# Interface mutations in an antibody Fv modelled against Veg protein

The starting design is an antibody Fv, modelled with its loops spread across strands and a neighbouring helix of Veg protein from Eubacteriales. All structures are computed, and each reported effect comes from scoring a predicted interface rather than from measurement.

Target: MEKVKTIASIKNDIQRHVGEKVTLKANGGRKKILVNDGIIDSVYPSIFVIRLKNDTQRTVTYSYSDVLTKTVQLVFPARI

Starting design: VH: QVQLVESGPGRVKPSQTLSLTCTVSGDSGSIDDYLWNWIRQPAGKELEWIGRIYDGEFTRYNPSLKSRVTISVDRSKNEFSLTLNSVTAADTAVYFCGRQVRPPRLAYWGQGTLVTVSS VL: AIQMTQSPSTLSASVGDRVTITCRASQDVSTLLAWYQQKPGKAPKLLIYDASSLQSGVPTRFSGSGSGTEFTLTISSLQPDDFASYYCQQGNGGGTFGRGTKVEIK

A model of the two together, with the target as the first chain:
């Protein structure tokens, strides 16, 4: 079965991981890949917020469109 | 089944530090896989979320308490703890620990422990 | 911080009544909303998570609905065991509780 990626499906997936660890990989341009560990802090209609591991007061914000276009990629830990 | 038990002193003097431990036992799984919460309730009043810790390091605190609160994990003892600095009478409450896989689903709670702040 | 406004604060009802409790969030919390029951001297018991999902072992007379900023807990036919206090909790950036609703016998 082919997975269908939509804004709604991406939001639902991210929402299921609120409070959980995530690795984010963002294209920084010109062959730079920015890799950060964090936690999904909160979700909103168009955007979501990640709280970074290395500075628990620092957050980054992405749109669900950023995930759809793979401008940012999210990797969730496997559940046992 | 997982069991959570709060422990610590029943009384703390004003301006001192309140310290509590939640001991996790039973079929608990890895302490790193869950979000571990502290919640309190003054007598006859509402529940107040204090904060939580995930993976031993991702903390989230109630903004009203953030300057005074620390939550930490001791993996070797299968415990997590609450430290609340500079207490006043307003910090008198029953303190609960709780476990969740993801917010806001607190399915497992300790029985609670009363902490009284008094001279 | 997200504030949770819960109403009513106290509700008098009879066995068999349909009871409705409302929780309003100051900001969008999507469906990240739980409901708890608490009896005196006891820890809260989870009833509903993710706004409308029934926790295992909870009677089907309990139901939840809502998304965004407005949420409802309904007890379709109140039973003697249901006289208790009820709290909502948001899970979208923290874990703020509502102030509670005490359901009392009429």
């Amino acid at each position: 079965m082919e997975k269908v990626k939509t804004i709604a499906s991406i939001k639902n997936d991210i929402q299921r991981h609120v409070g959980e660890k995530v690795t984010l990989k963002a294209n920084g341009g010109r062959k730079k890949i920015l890799v950060n560990d964090g936690i999904i802090d909160s979700v909103y209609p168009s955007i979501f917020v990640i709280r970074l591991k290395n500075d628990t007061q620092r957050t980054v914000t992405y749109s669900y469109s950023d995930v759809l276009t793979k401008t940012v990629q999210l990797v969730f830990p496997a559940r046992i | 089944q997982v069991q959570l038990v709060e422990s610590g002193p029943g009384r703390v003097k004003p301006s001192q530090t309140l310290s509590l431990t939640c001991t996790v036992s039973g079929d608990s799984g890895s302490i790193d896989d869950y979000l571990w919460n502290w919640i309190r309730q003054p007598a006859g009043k509402e529940l107040e979320w204090i904060g939580r810790i995930y993976d031993g390091e991702f903390t989230r605190y109630n903004p009203s308490l953030k300057s005074r609160v620390t939550i930490s994990v001791d993996r070797s003892k299968n415990e997590f703890s609450l430290t609340l600095n500079s207490v006043t009478a307003a910090d008198t409450a029953v303190y609960f620990c709780g476990r969740q896989v993801r917010p806001p689903r607190l399915a497992y709670w300790g029985q609670g422990t009363l902490v009284t702040v008094s001279s | 911080a997200i504030q949770m406004t819960q109403s009513p604060s106290t509700l008098s009802a009879s066995v068999g009544d349909r009871v409705t409790i409302t929780c309003r969030a100051s900001q969008d919390v999507s469906t990240l909303l739980a409901w708890y029951q608490q009896k005196p001297g006891k820890a809260p018991k989870l009833l509903i998570y993710d706004a409308s999902s029934l926790q295992s072992g909870v009677p089907t007379r309990f139901s939840g609905s809502g998304s965004g900023t407005e949420f409802t807990l309904t007890i379709s036919s109140l039973q003697p065991d249901d006289f208790a206090s009820y709290y909502c909790q948001q899970g979208n950036g923290g874990g703020t509780f509502g102030r509670g609703t005490k359901v009392e016998i009429k």

Heavy- and light-chain residues carry the prefixes H: and L:, and target residues carry none. Numbering is sequential along each chain and follows no antibody scheme.

In CDR-H2, H:Y54 and H:F58 lie against K21 and I39, while H:D55, H:E57 and H:R60 form salt bridges with K21, K53 and D41, respectively. H:L35 and H:P103 cover G19. CDR-L1 meets Q15, V18 and P45, and CDR-L3 runs along D41 to V43. Each mutant is built on and compared with the template, the best design so far.

## H:E57M and L:N92S

This pair is annotated as strongly affinity-reducing in prediction, and the mutant cannot be placed reliably on the target. Methionine lacks the charge that pairs H:E57 with K53. Serine may be too short to replace L:N92, which rests against S42 and V43 and hydrogen-bonds to the V43 backbone.

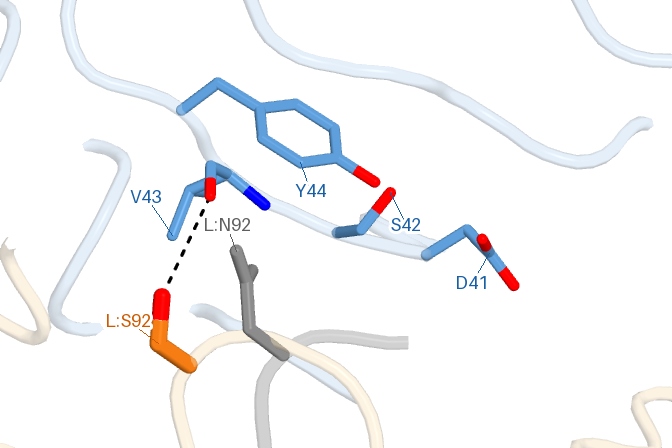
L:N92S beside D41 to Y44, with the old side chain gray, the new one orange and target residues blue. These views use one predicted model apiece and draw its polar contacts as dashes; only those that persist from model to model count as bonds in the text.

## H:Y54F, H:R102S and L:G93P

Placed in the template, these mutations appear favorable to predicted binding. H:F54 keeps the tyrosine's contacts with E20, K21 and I39. In CDR-H3, H:R102 only grazes R16, V18 and E20, whereas serine hydrogen-bonds to E20 and the R16 backbone, and removes a positive charge near R16. Proline at L:93 gives up glycine's backbone hydrogen bond with D41 but may stiffen CDR-L3.

Nearby, H:F58 gains contact with T56, H:T59 with the R51 backbone and H:P103 with R16, while packing against K21 loosens. The credit cannot be divided, and all three mutations enter the template.

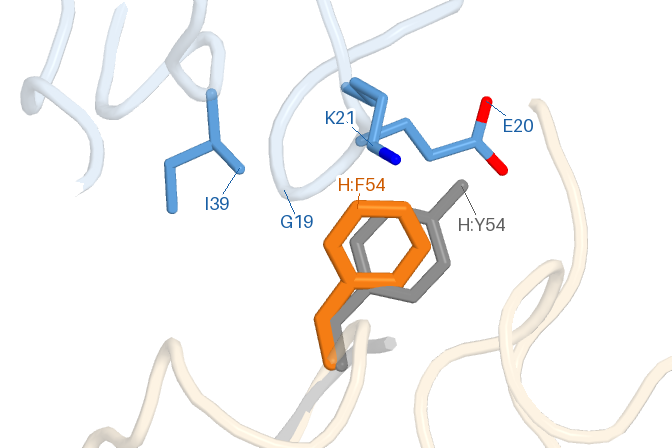
H:Y54F beside G19, E20, K21 and I39.

## H:F54D and H:S102W

This pair makes the Fv bind far worse in the model, leaving its position uncertain. Aspartate removes the ring lying across E20, K21 and I39 and could repel E20. Tryptophan replaces the serine's hydrogen-bonding hydroxyl with considerable bulk.

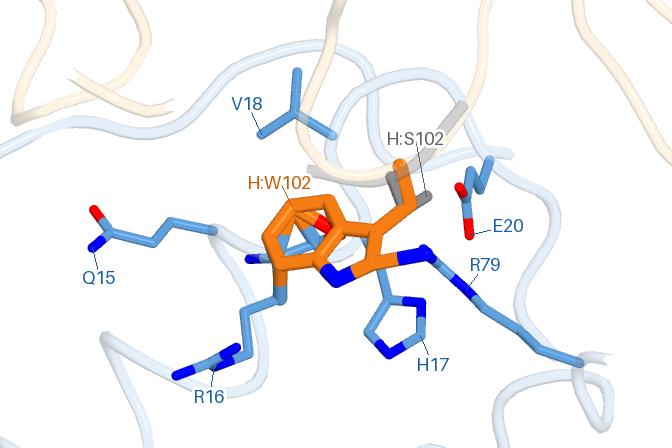
H:S102W beside Q15 to V18, E20 and R79.

## H:D33N and L:P93G

With these mutations introduced, predicted affinity falls. H:33, in CDR-H1, makes no lasting target contact as either residue. Glycine at L:93 regains the backbone hydrogen bond with D41, but CDR-H2 loses contacts at I39, T56 and R51. Proline itself touches the target only lightly, so it may help indirectly, by shaping the loop.

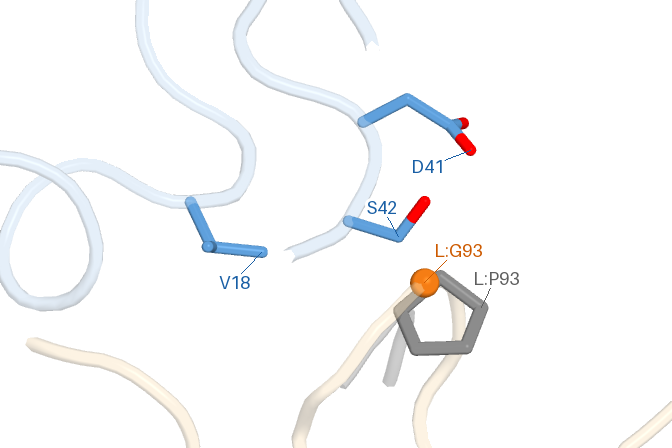
L:P93G beside V18, D41 and S42.

## L:L32F, L:N92W and L:P93G

Per the model, binding moves downward, and the Fv sits differently. L:32 leaves Q15 and V18 for I39 and R51. L:W92 leaves S42 and V43 for K21, D37 to I39 and K53, while L:G93 has no stable contact. The larger aromatic side chains may not fit the original site, sending the light chain onto surface that CDR-H2 occupies in the template.

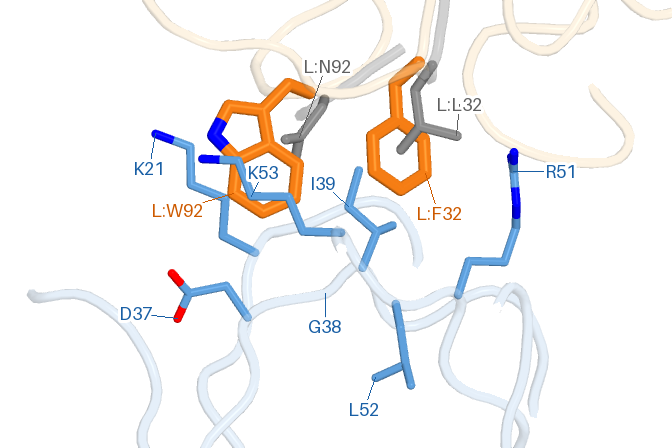
L:N92W and L:L32F near K21, I39, R51 and K53, with the old binder laid onto the new pose.

## H:R60K and L:N92W

The computed annotation here is strongly affinity-reducing, with no dependable binding geometry. Lysine keeps the charge of H:R60 but lacks the forked guanidinium group that pairs with D41. Tryptophan again removes the L:N92 amide that bonds to the V43 backbone. Either change could be responsible.

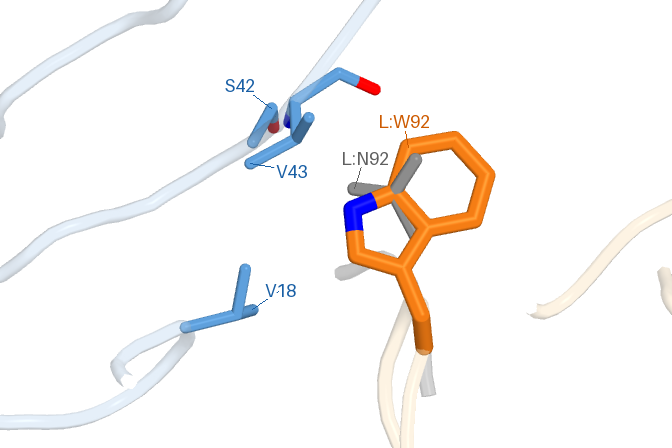
L:N92W beside V18, S42 and V43.

## H:L35I and H:P103R

These mutations seem highly unfavorable to predicted binding. Isoleucine, in CDR-H1, still covers G19. H:R103 keeps proline's contact with R16, reaches V18 and hydrogen-bonds to the R16 backbone. However, H:S102 loses its bonds to R16 and E20, and L:T31 its bond to Q15, suggesting that the new contacts disturb established ones.

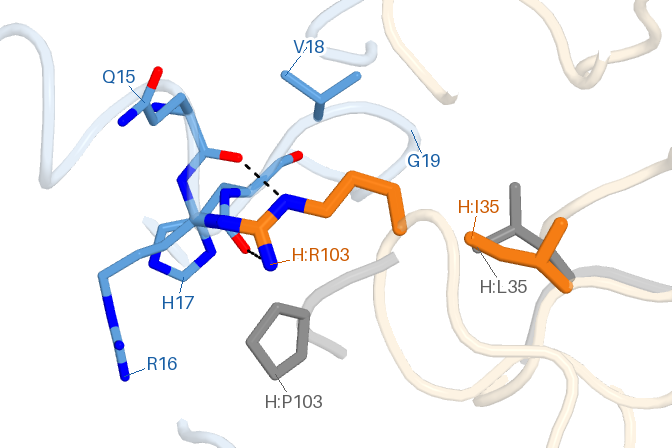
H:P103R and H:L35I near Q15 to G19, with the old binder laid onto the new pose.

## H:S102R, H:P104T and L:L32Y

This set makes modelled binding far worse, and no trustworthy complex emerges. Arginine returns a positive charge near R16 and removes the serine hydroxyl. H:P104 only brushes Q15, R16 and V18, but its ring may hold CDR-H3 in shape. Tyrosine adds bulk where L:L32 fits against Q15 and V18.

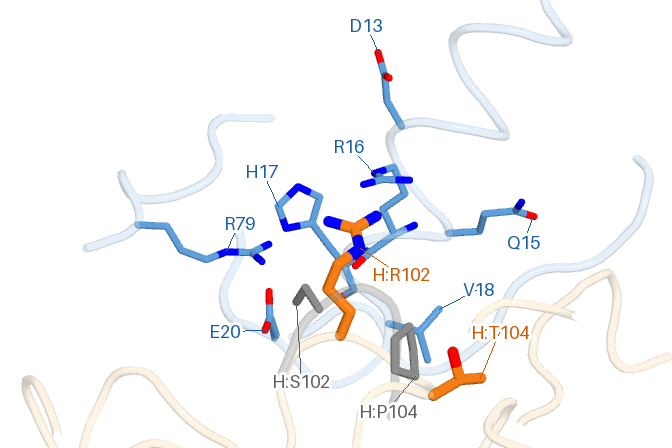
H:S102R and H:P104T near Q15, R16, V18 and E20, with the mutant laid onto the template's pose.

## H:T59E and H:P103E

With both glutamates introduced, predicted affinity drops sharply and the placement becomes unreliable. H:T59 bonds to R51 through its backbone, and H:P103 rests against R16. Acids near these arginines might look complementary, but losing the proline's rigidity or partly burying a charge could cost more.

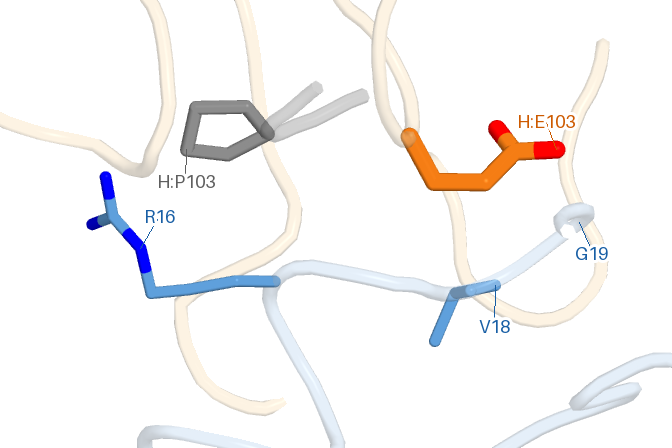
H:P103E near R16, V18 and G19, with the mutant laid onto the template's pose.

## H:L35Q, H:Q100W and L:D50S

Computed binding moves neither clearly up nor down. H:Q35 keeps leucine's contact with G19 and adds a hydrogen bond to its backbone. H:W100 covers V18 and G19, where glutamine only skims V18. Serine at L:50, in CDR-L2, gives up aspartate's faint contact with Q15 and R16, and H:S102 shifts its backbone partner from R16 to V18. The added contacts bring no evident net gain, and the template stays.

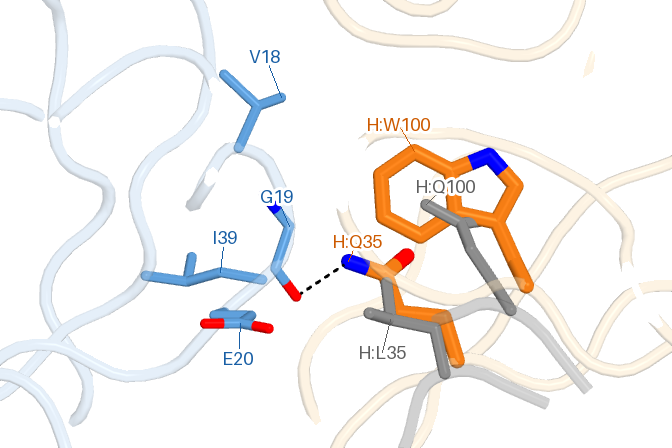
H:L35Q and H:Q100W beside V18, G19, E20 and I39.

## H:P104T and L:P93G

The model marks this pair as affinity-reducing. Threonine loses the light contact that H:P104 makes with Q15, R16 and V18. L:G93 again bonds to the D41 backbone, and again the CDR-H2 contacts with T56 and R51 disappear. H:S102 also releases the R16 backbone. Removing both prolines plausibly loosens the loops.

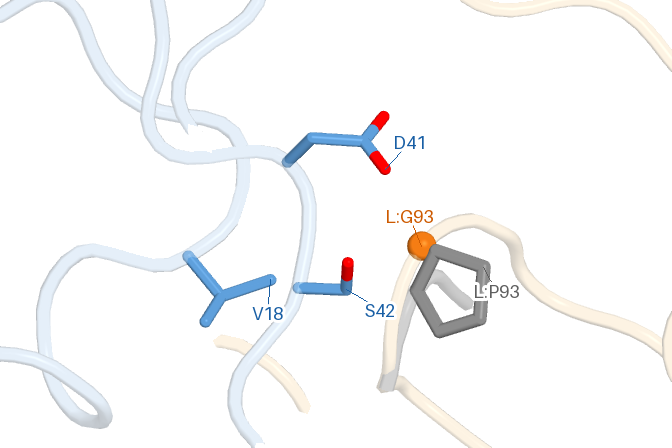
L:P93G beside V18, D41 and S42.

## H:P103Y and H:P104R

In the template, these mutations look highly unfavorable to predicted binding, with no convincing docked arrangement. Compact prolines next to R16 give way to large, mobile side chains, one sharing that arginine's charge. Crowding, repulsion and altered CDR-H3 shape are all possible causes.

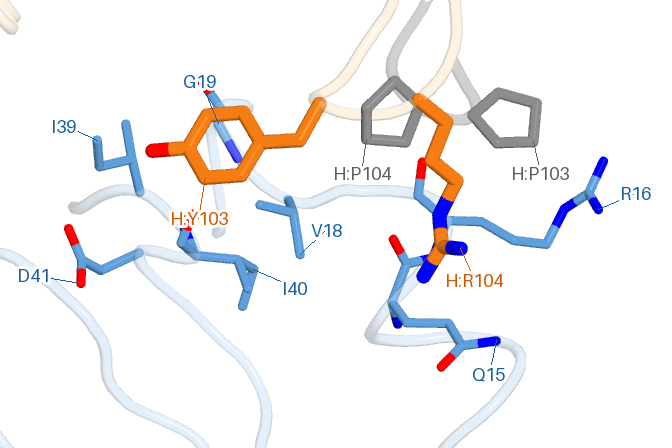
H:P103Y and H:P104R near R16, V18, G19 and I39 to D41, with the mutant laid onto the template's pose.

## H:F54Y and L:G91L

This pair makes the Fv bind better in the model. The restored tyrosine lies against E20 and K21 but lacks phenylalanine's contact with I39. L:91, in CDR-L3, only grazes V18 as either residue. H:P104 settles against R16, while H:F58 leaves T56. These contacts do not readily explain the gain, though leucine may support the loops from within. Both mutations enter the template.

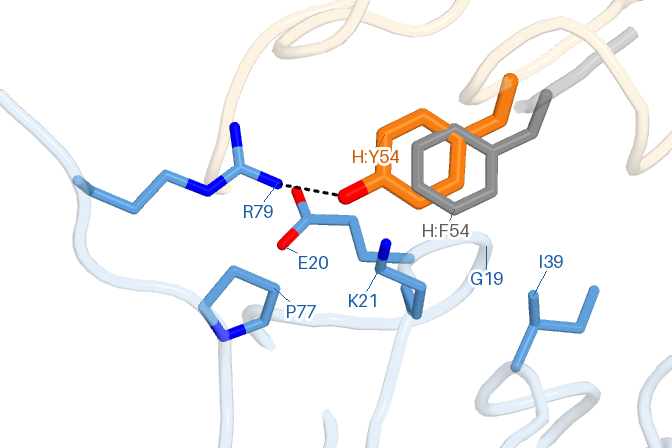
H:F54Y beside G19 to K21, I39, P77 and R79.

## H:T59W, H:S102I and L:D28N

With this set introduced, expected affinity falls. H:W59 makes a backbone hydrogen bond to R51, which threonine no longer holds in the current template, and L:N28 keeps aspartate's contact with P45. Isoleucine at H:102 lies against R16 and E20 but cannot make serine's hydrogen bond to E20. A nonpolar group between these charges is a plausible liability.

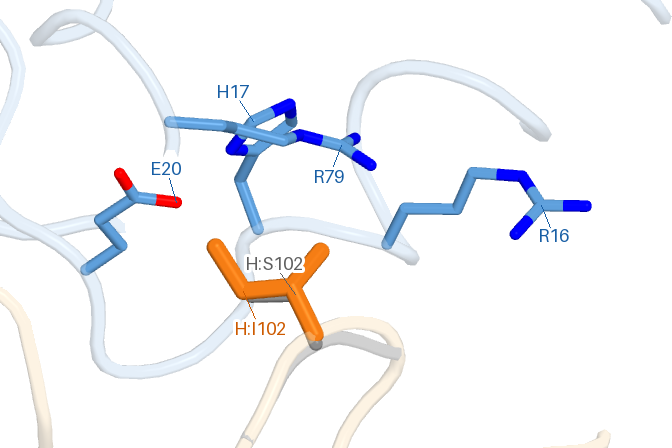
H:S102I beside R16, H17, E20 and R79.

## H:D55V, H:S102K and L:N92W

Per the model, binding moves steeply downward, and the Fv has no well-defined position. Valine cannot keep the H:D55 salt bridge with K21. Lysine replaces the short E20 partner at H:102 with a long cation near R16, and tryptophan removes the amide facing V43.

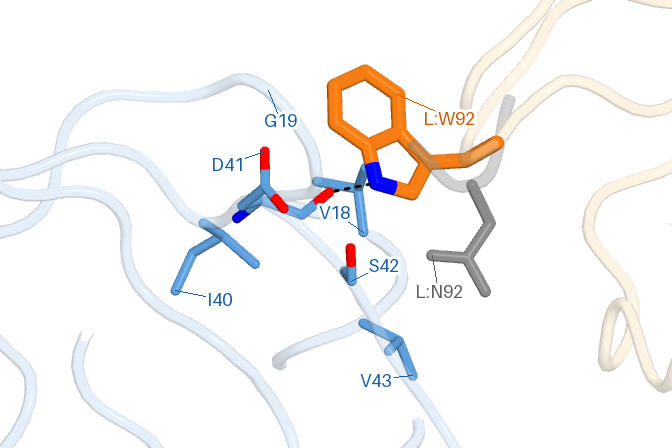
L:N92W beside V18, G19 and I40 to V43.

## H:S102E and L:S30G

The predicted annotation is strongly affinity-reducing. H:E102 gains packing and a salt bridge with R16, but loses serine's hydrogen bond to E20 and may repel that residue. Glycine at L:30 removes a hydrogen bond to Q15, and L:N92 slips off S42. The new salt bridge apparently fails to compensate.

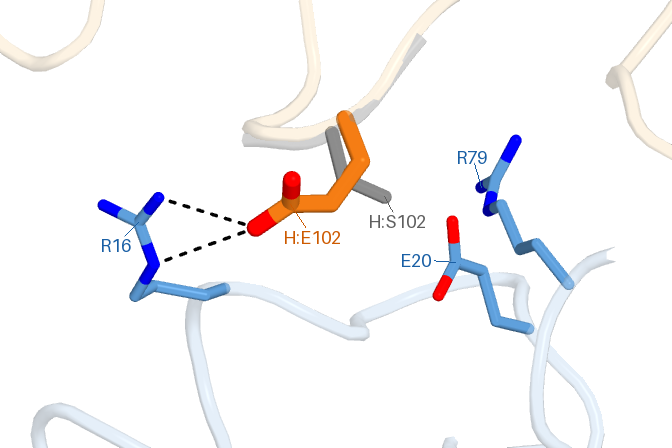
H:S102E beside R16, E20 and R79.

## Final design

The best design is the template obtained with H:F54Y and L:G91L. It differs from the start by H:R102S, L:G91L and L:G93P, and is predicted to bind far better, with a confidently modelled interface.

Final sequence: VH: QVQLVESGPGRVKPSQTLSLTCTVSGDSGSIDDYLWNWIRQPAGKELEWIGRIYDGEFTRYNPSLKSRVTISVDRSKNEFSLTLNSVTAADTAVYFCGRQVSPPRLAYWGQGTLVTVSS VL: AIQMTQSPSTLSASVGDRVTITCRASQDVSTLLAWYQQKPGKAPKLLIYDASSLQSGVPTRFSGSGSGTEFTLTISSLQPDDFASYYCQQLNPGGTFGRGTKVEIK

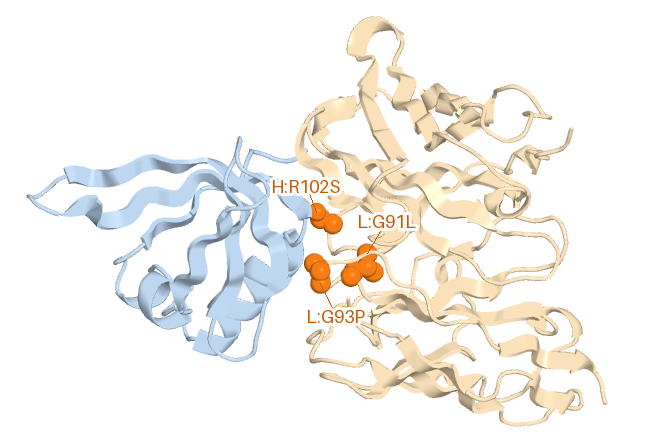
The whole final complex, with the target pale blue, the binder pale orange and side chains that differ from the start as orange spheres.

## What the predictions favor

Every mutant combines mutations, so preferences at single positions are inferences. On the heavy chain, the predictions favor aromatic rings at H:54 and H:58 over the E20, K21 and I39 patch, bordered by complementary charges: H:D55 for K21, H:E57 for K53 and H:R60 for D41. Near R16 and E20, they favor a small hydrogen-bonding serine at H:102, followed by prolines at H:103 and H:104.

On the light chain, they favor hydroxyls at L:30 and L:31 for Q15, leucine at L:32 against V18, and asparagine at L:92 for the V43 backbone. That asparagine is best flanked by L:L91 and L:P93, which may act through loop shape.

The changes to avoid are large, charged or nonpolar replacements at H:102, loss of the loop prolines, aromatic bulk at L:32 or L:92, and removal of the CDR-H2 salt bridges. The region around V18 and G19 tolerates glutamine at H:35 with tryptophan at H:100, but added contacts alone do not ensure better predicted binding.